# Mutating a minibinder against a bacterial nucleotidyl transferase domain

The target was a bacterial polymerase nucleotidyl transferase domain-containing protein, and the sequence used may represent just one domain of it. Its binding site centred on a helix and the loop that follows it, where hydrophobic side chains lie among charged ones.

Target sequence: MVARIVRRFHPDRVILFGSHARGTAGPDSDVDLLVVMPVEGSRREKAVEIGVALHGLRVAKDIVVTTSEDFEWRKEIPGTIERPAALEGRVLYARP

Starting minibinder, 63 residues: SKSLKEKREEAFELIKILKALGAIRIANIIEKHVKKRKNLSKEQLDDIRDVLINNIARAIAAQ

Backbone model:
């Protein structure tokens, strides 16, 4: 999963968050991934593109895309996705 | 629809409200980001507005 994202999209980071990062995931829990990467257009369309590239894997996936700039300020603000990802997320990949 | 200038001005008005409600640290983080970025898009300013409104609501609820 992560290796395919890295190979095709060249992200800055891939962060696991949500129930899997907290250790509270059940058998039907989605894998919540925050993909930190440059985006010139729609982040929602990029998230769909990543999800399509992961098609055929037997894991339910919830993909969110953000930029490094937005991650840095949003991670400090209640109600953002970036904040729980920063506080309790597990970094699965980071660009060297 | 609102212009980039109008959306930017609205963000500063919402920051002022958030400060008045006592959420100074959160308001300062957002203010720093808006001041640093001269060329924010309408989409980026809409995202910032949503964060500001949500945190104003949180601050009111905490009263």
């Amino acid at each position: 999963m992560v290796a395919r994202i890295v190979r095709r999209f060249h992200p800055d980071r891939v962060i696991l968050f949500g129930s899997h990062a907290r250790g509270t995931a059940g058998p039907d829990s989605d894998v919540d991934l925050l993909v930190v990467m440059p985006v010139e257009g729609s982040r929602r369309e990029k998230a769909v593109e990543i999800g399509v590239a992961l098609h055929g894997l037997r894991v339910a996936k919830d993909i969110v895309v953000t930029t490094s700039e937005d991650f840095e300020w949003r991670k400090e603000i209640p109600g953002t996705i970036e904040r729980p990802a920063a506080l309790e997320g597990r970094v699965l990949y980071a660009r060297p | 629809s609102k212009s980039l200038k109008e959306k930017r001005e609205e963000a500063f008005e919402l920051i002022k409200i958030l400060k008045a409600l006592g959420a100074i640290r959160i308001a300062n983080i957002i203010e720093k980001h808006v001041k640093k970025r001269k060329n924010l898009s309408k989409e980026q300013l809409d995202d910032i507005r949503d964060v500001l409104i949500n945190n104003i609501a949180r601050a009111i609820a905490a009263q």

All structures and binding changes described here were predicted by a computational model, not measured.

In the starting complex, the binder's second helix laid I26, I29, I30 and H33 across a patch formed by target W73, I77 and P78. From the third helix, binder I48, V51 and R58 rested on the same patch, while N55 hydrogen-bonded to the backbone of target P78. At the edges, binder R25 formed a salt bridge with target E76, as did binder R37 with target E69.

Each candidate was made from the working design, meaning the best design up to that point, and was compared with it.

## Candidate 1: I26L

With I26L, the complex was predicted to form less readily. Binder I26, in the second helix, had nestled against target I77 and P78, and the leucine variant could not be placed reliably on the target. Isoleucine and leucine are the same size but branch at different carbons, so the loss suggests that shape mattered here as well as hydrophobicity. The working design kept I26.

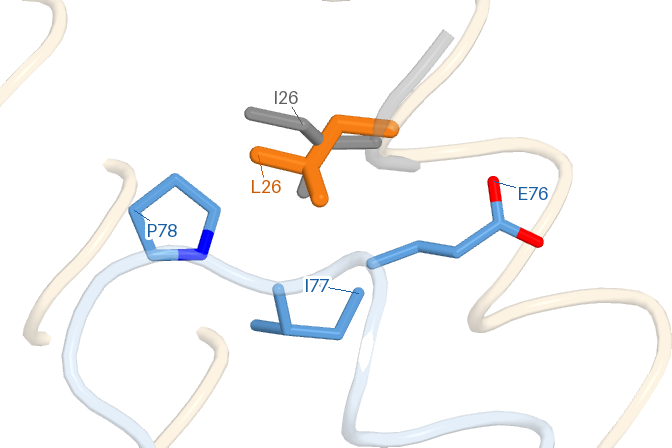
Close-up of I26L, with the old side chain in gray, the new one in orange and target E76, I77 and P78 in blue. Throughout, dashed lines are the polar contacts of just the one model drawn; the text follows the consensus of the predictions, so the two can differ.

## Candidate 2: R25K

Under R25K, the predicted affinity hardly moved. Binder R25, in the second helix, had paired with target E76 while lying near the like-charged target R83. Lysine kept the positive charge but made no persistent contact, which suggests that this particular salt bridge was dispensable. The mutation was not carried forward.

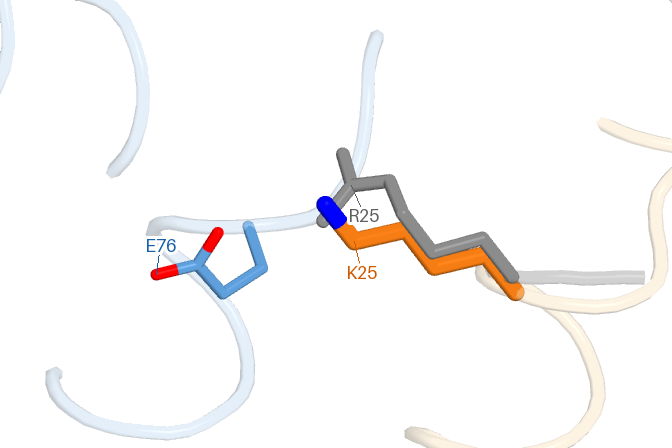
Close-up of R25K with target E76.

## Candidate 3: H33W

Against the working design, H33W was predicted to give a poorer binder. Binder H33, in the second helix, had touched target E69 and W73 and hydrogen-bonded to the latter. With tryptophan there, the model found no trustworthy binding arrangement. The larger ring may have been hard to fit, and it lacks histidine's ability to accept a hydrogen bond at a ring nitrogen. H33 stayed.

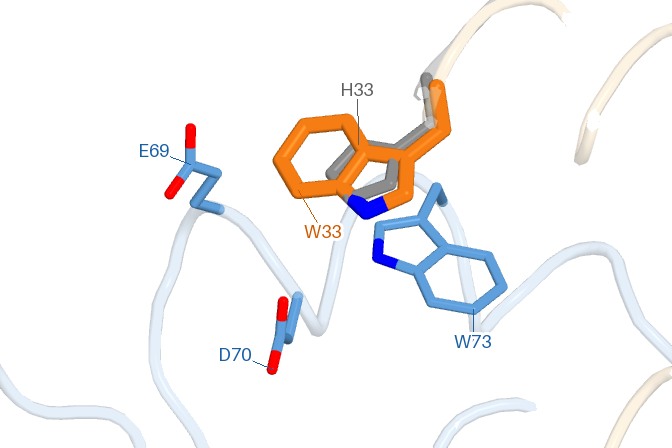
Close-up of H33W with target E69, D70 and W73.

## Candidate 4: I29K

Adding I29K made the computed binding much weaker. Binder I29 had reached from the second helix to lie against target E76 and I77, whereas the variant's position on the target was uncertain. A lysine near a glutamate can look attractive, but here it probably sacrificed hydrophobic packing and put a charge where water could not easily reach it. The mutation was discarded.

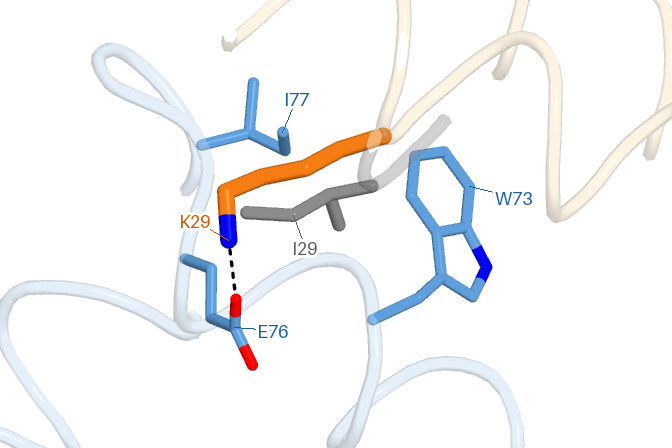
Close-up of I29K with target W73, E76 and I77.

## Candidate 5: R25M

With R25M, the complex was predicted to form far less readily. Methionine could not reproduce the salt bridge from binder R25 to target E76, and no dependable pose emerged. Since lysine had been tolerated even without a stable bridge, the likely requirement was a positive charge in this neighbourhood, with some freedom in its exact placement. R25 was retained.

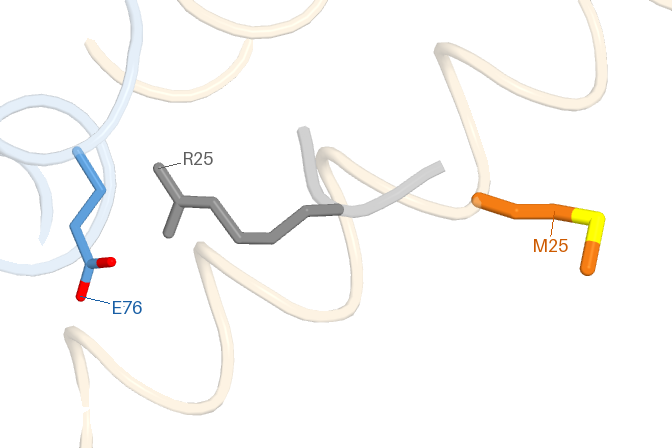
Close-up of R25M with target E76, the variant laid onto the earlier design's pose.

## Candidate 6: E13R

Under E13R, the predicted affinity moved upward. Binder position 13 lies in the first helix, and neither glutamate nor arginine held a contact with the target, so the contacts did not explain the gain. A more positive binder may have suited the acidic residues on the target's helix from a distance. E13R entered the working design.

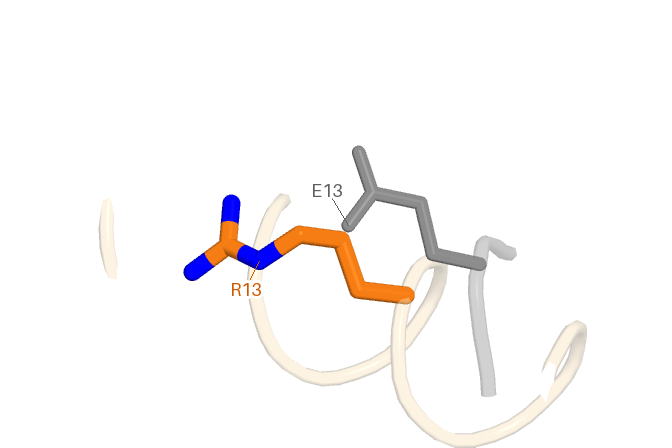
Close-up of E13R, with no target residue near enough to be drawn.

## Candidate 7: E43N

Compared with the working design, E43N was predicted to leave binding about the same. Binder E43, in the third helix, only grazed target G41, S42 and R43, and asparagine made no lasting contact. In this design the glutamate apparently contributed little that could be lost. The mutation was not adopted.

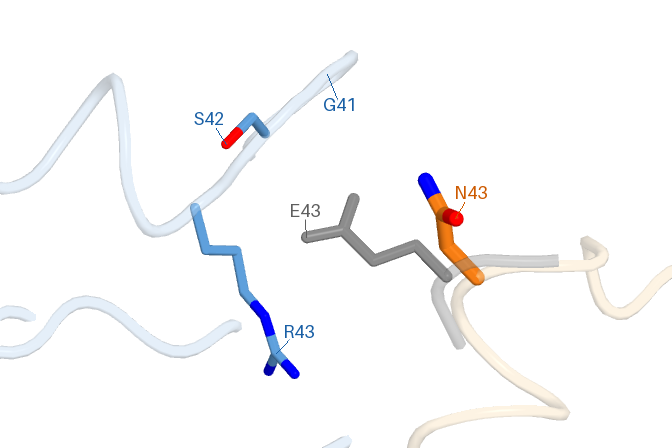
Close-up of E43N with target G41, S42 and R43.

## Candidate 8: I17K

Adding I17K made the modelled binding tighter. Neither the old nor the new side chain at this position in the binder's first helix engaged the target consistently. Like E13R, the mutation added positive charge away from the interface, so long-range electrostatics or an effect on the binder's own fold may have been responsible. I17K was carried forward alongside E13R.

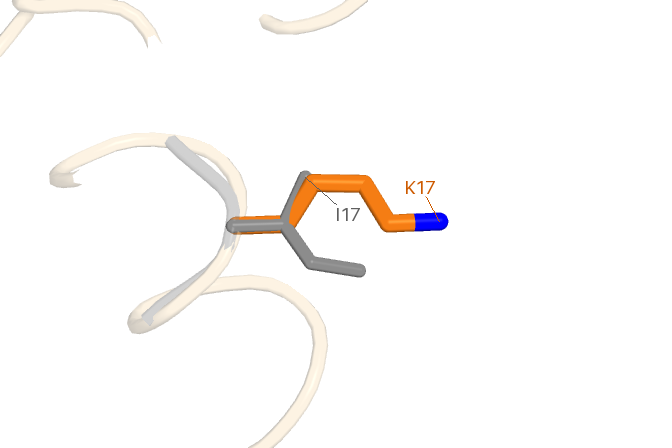
Close-up of I17K, with no target residue near enough to be drawn.

## Candidate 9: A11L

With A11L, the complex was predicted to form more readily. Binder position 11, also in the first helix, had no stable target contact as either alanine or leucine. Elsewhere, however, binder E43 gained a hydrogen bond to the backbone of target R43. One possible reading is that the larger leucine adjusted the packing between the binder's helices and so presented the third helix more favorably. The working design became A11L/E13R/I17K.

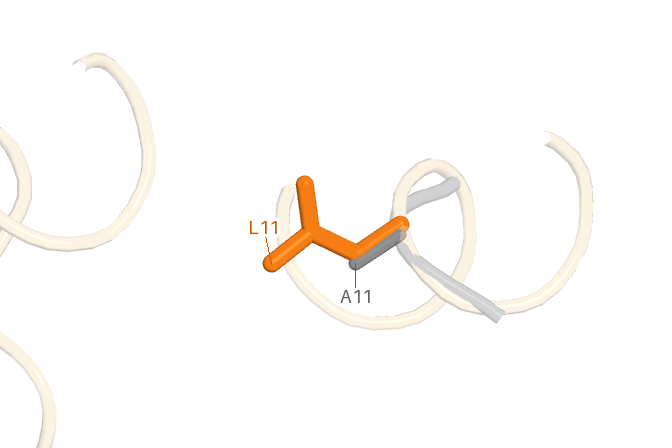
Close-up of A11L, with no target residue near enough to be drawn.

## Candidate 10: R58L

Under R58L, the predicted affinity fell sharply. Binder R58, late in the third helix, had rested on target P78, which leucine scarcely reached. At the other end of that helix, binder E43 lost its hydrogen bonds to target S42 and the backbone of target R43, along with its salt bridge to target R44. Arginine offers a long packing surface as well as a charge, and that reach may have helped seat the whole helix. R58 stayed.

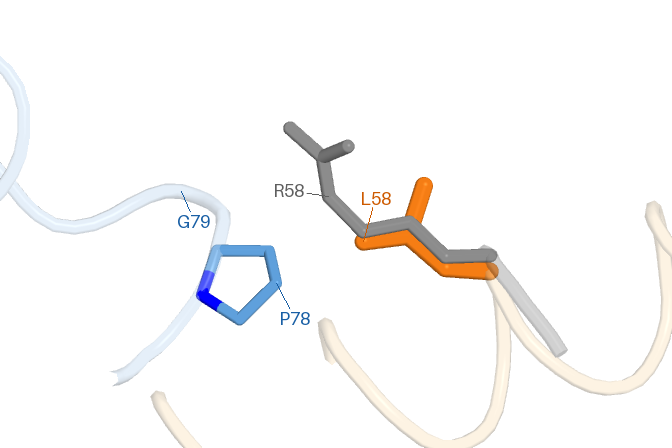
Close-up of R58L with target P78 and G79.

## Candidate 11: E43R

Against the working design, E43R was predicted to yield a poorer binder. By now binder E43 lay against target S42 and R44, hydrogen-bonded to target S42 and the backbone of target R43, and formed a salt bridge with target R44. The new arginine held none of these contacts, and binder D47 also lost its salt bridges to target R43 and R44. Repulsion from these target arginines probably added to the cost of removing the acid. The mutation was dropped.

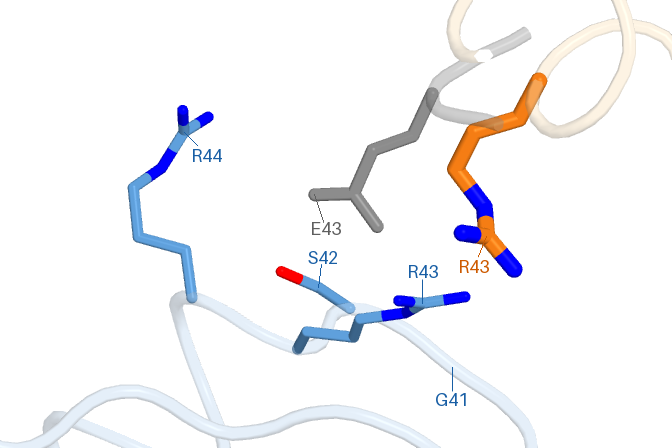
Close-up of binder E43R with target G41, S42, R43 and R44.

## Candidate 12: D47Y

Adding D47Y made the computed binding far weaker. Binder D47, a turn along the third helix from E43, had formed salt bridges with target R43 and R44. Tyrosine instead leaned on target R74, while binder E43 lost its hold on target S42 and the backbone of target R43. The new aromatic contact seems to have been a poor exchange for a small acid facing a basic patch. D47 was retained.

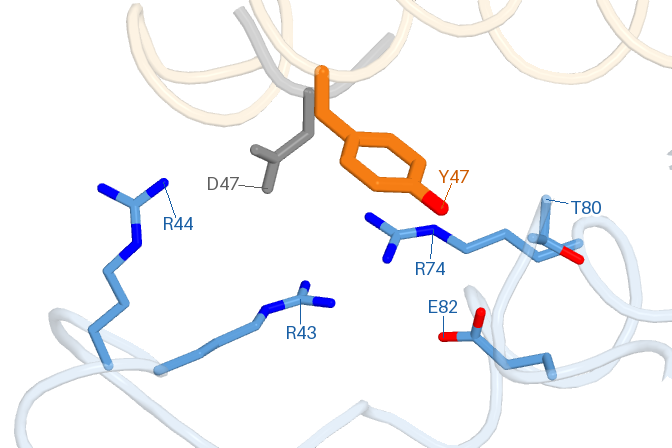
Close-up of D47Y with target R43, R44, R74, T80 and E82.

## Candidate 13: R37M

With R37M, the complex was predicted to form less readily. Binder R37, in the loop between the second and third helices, had both packed against target E69 and formed a salt bridge with it. Methionine preserved the packing alone, which points to charge pairing as the valuable part of the interaction. The working design kept R37.

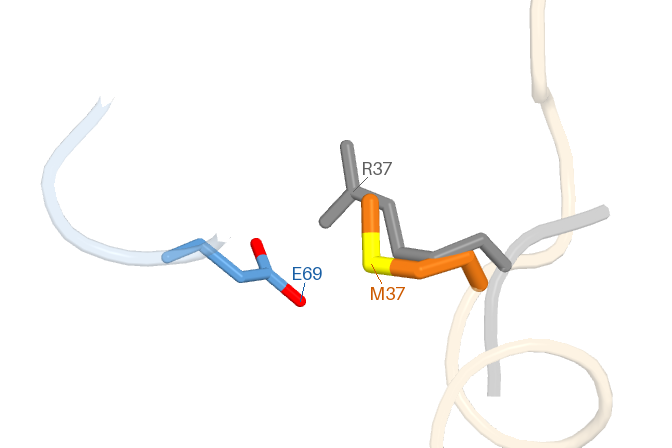
Close-up of R37M with target E69.

## Candidate 14: I26L

Under I26L, now made in the A11L/E13R/I17K background, the predicted affinity dropped steeply. Leucine still touched target I77 and P78, as isoleucine had. However, binder E43 lost its hydrogen bond to the backbone of target R43, and binder E43 and D47 both lost their salt bridges to target R44. The different branching may have shifted the binder enough to disturb distant contacts. I26 was kept again.

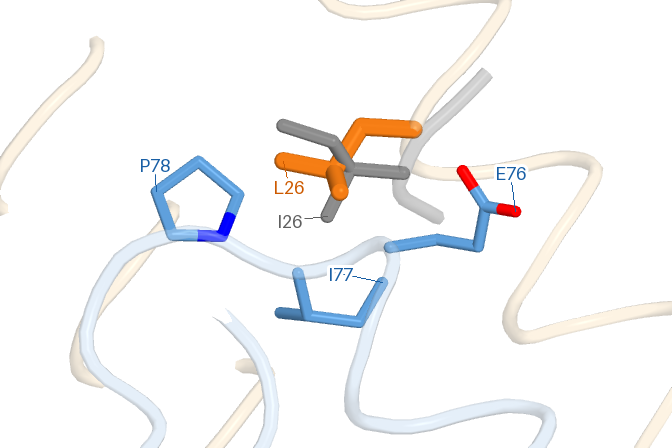
Close-up of I26L with target E76, I77 and P78.

## Candidate 15: K42D

Compared with the working design, K42D was predicted to give a better binder. Binder position 42, near the start of the third helix, made no sustained target contact before or after. Binder I30 also stopped touching target I77, so the contacts offered no explanation for the gain. Aspartate is often favorable near a helix's amino terminus, and replacing a positive charge with a negative one beside binder E43 may have suited target R43 and R44. K42D joined the working design.

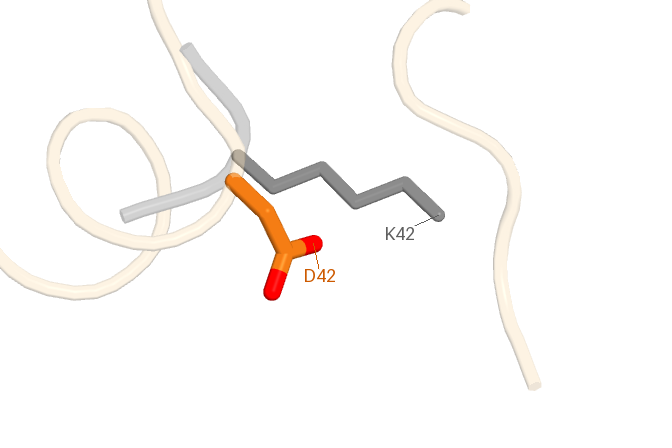
Close-up of K42D, with no target residue near enough to be drawn.

## Candidate 16: E43Q

Adding E43Q made the modelled binding weaker. Glutamine is nearly the same shape as glutamate, yet it kept none of binder E43's contacts with target S42, R43 and R44. Binder D47 lost its salt bridges too, although binder I30 returned to target I77. The negative charge therefore appeared to matter once this patch was engaged, whereas the harmless E43N had been tried when the contact was only marginal. E43 stayed.

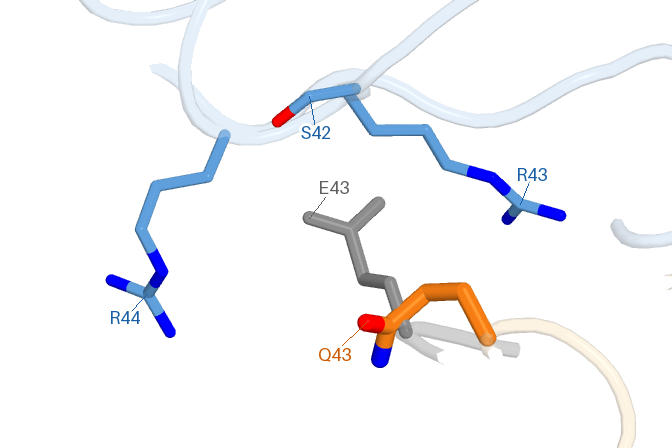
Close-up of E43Q with target S42, R43 and R44.

## Candidate 17: V51D

With V51D, the complex was predicted to form much less readily. Binder V51, in the third helix, had sat against target I77, and aspartate formed a salt bridge with target R74 instead. Binder I30 regained target I77, binder K36 paired with target E69 and binder Q44 touched target R43, while binder D47 lost its bridge to target R43. The cost of placing a charge at the hydrophobic patch probably outweighed the new contacts. The mutation was discarded.

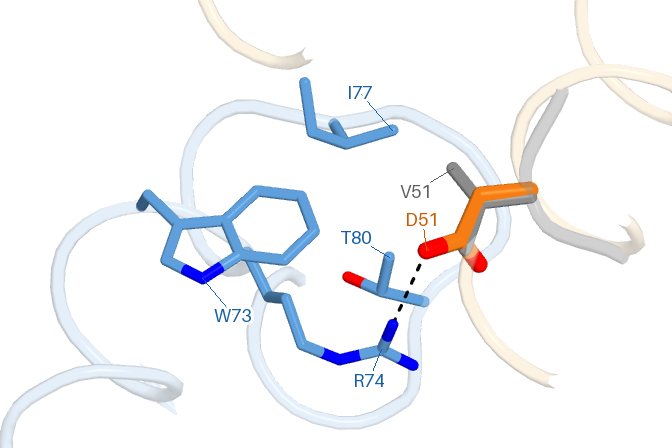
Close-up of V51D with target W73, R74, I77 and T80.

## The final design: A11L/E13R/I17K/K42D

The best design overall was candidate 15, which was predicted to bind far better than the starting minibinder and had a confidently modelled interface. None of its mutated side chains held a contact with the target, so their benefits were presumably indirect.

Final sequence: SKSLKEKREELFRLIKKLKALGAIRIANIIEKHVKKRKNLSDEQLDDIRDVLINNIARAIAAQ

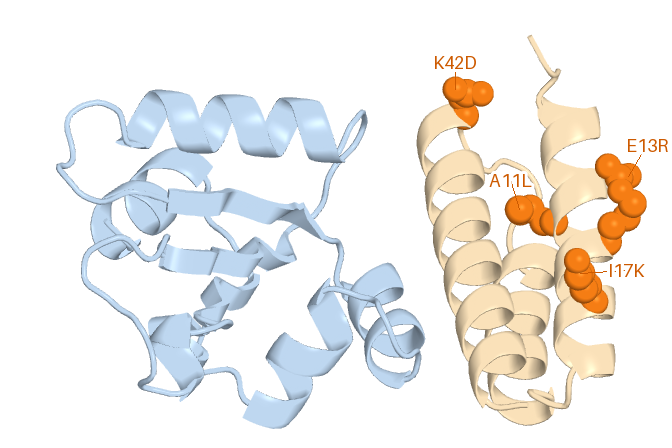
The whole final complex, with the target in pale blue, the binder in pale orange and the side chains changed by A11L/E13R/I17K/K42D as orange spheres.

## What this target wants from a binder

The predictions favored a closely fitted hydrophobic surface over target W73, I77 and P78, supplied by the beta-branched binder residues I26, I29 and V51. Around these, they favored the compact, hydrogen-bonding H33 against target W73 and the long R58 against target P78. Binder I48 and N55 also contacted this patch, but were never varied.

On either side, the predictions favored complementary charges. Binder positions 25 and 37 did best as positive residues near target E76 and E69, with either arginine or lysine serving at 25. The acids E43 and D47 on the binder suited the basic patch at target R43 and R44. Away from direct contact, the model preferred leucine at binder position 11, positive residues at 13 and 17, and aspartate at 42.

The changes to avoid, according to the predictions, were a charge at binder position 29 or 51, a bulky aromatic at 33 or 47, leucine at 26 or 58, and the removal or reversal of a charge that faced an opposite one across an established part of the interface.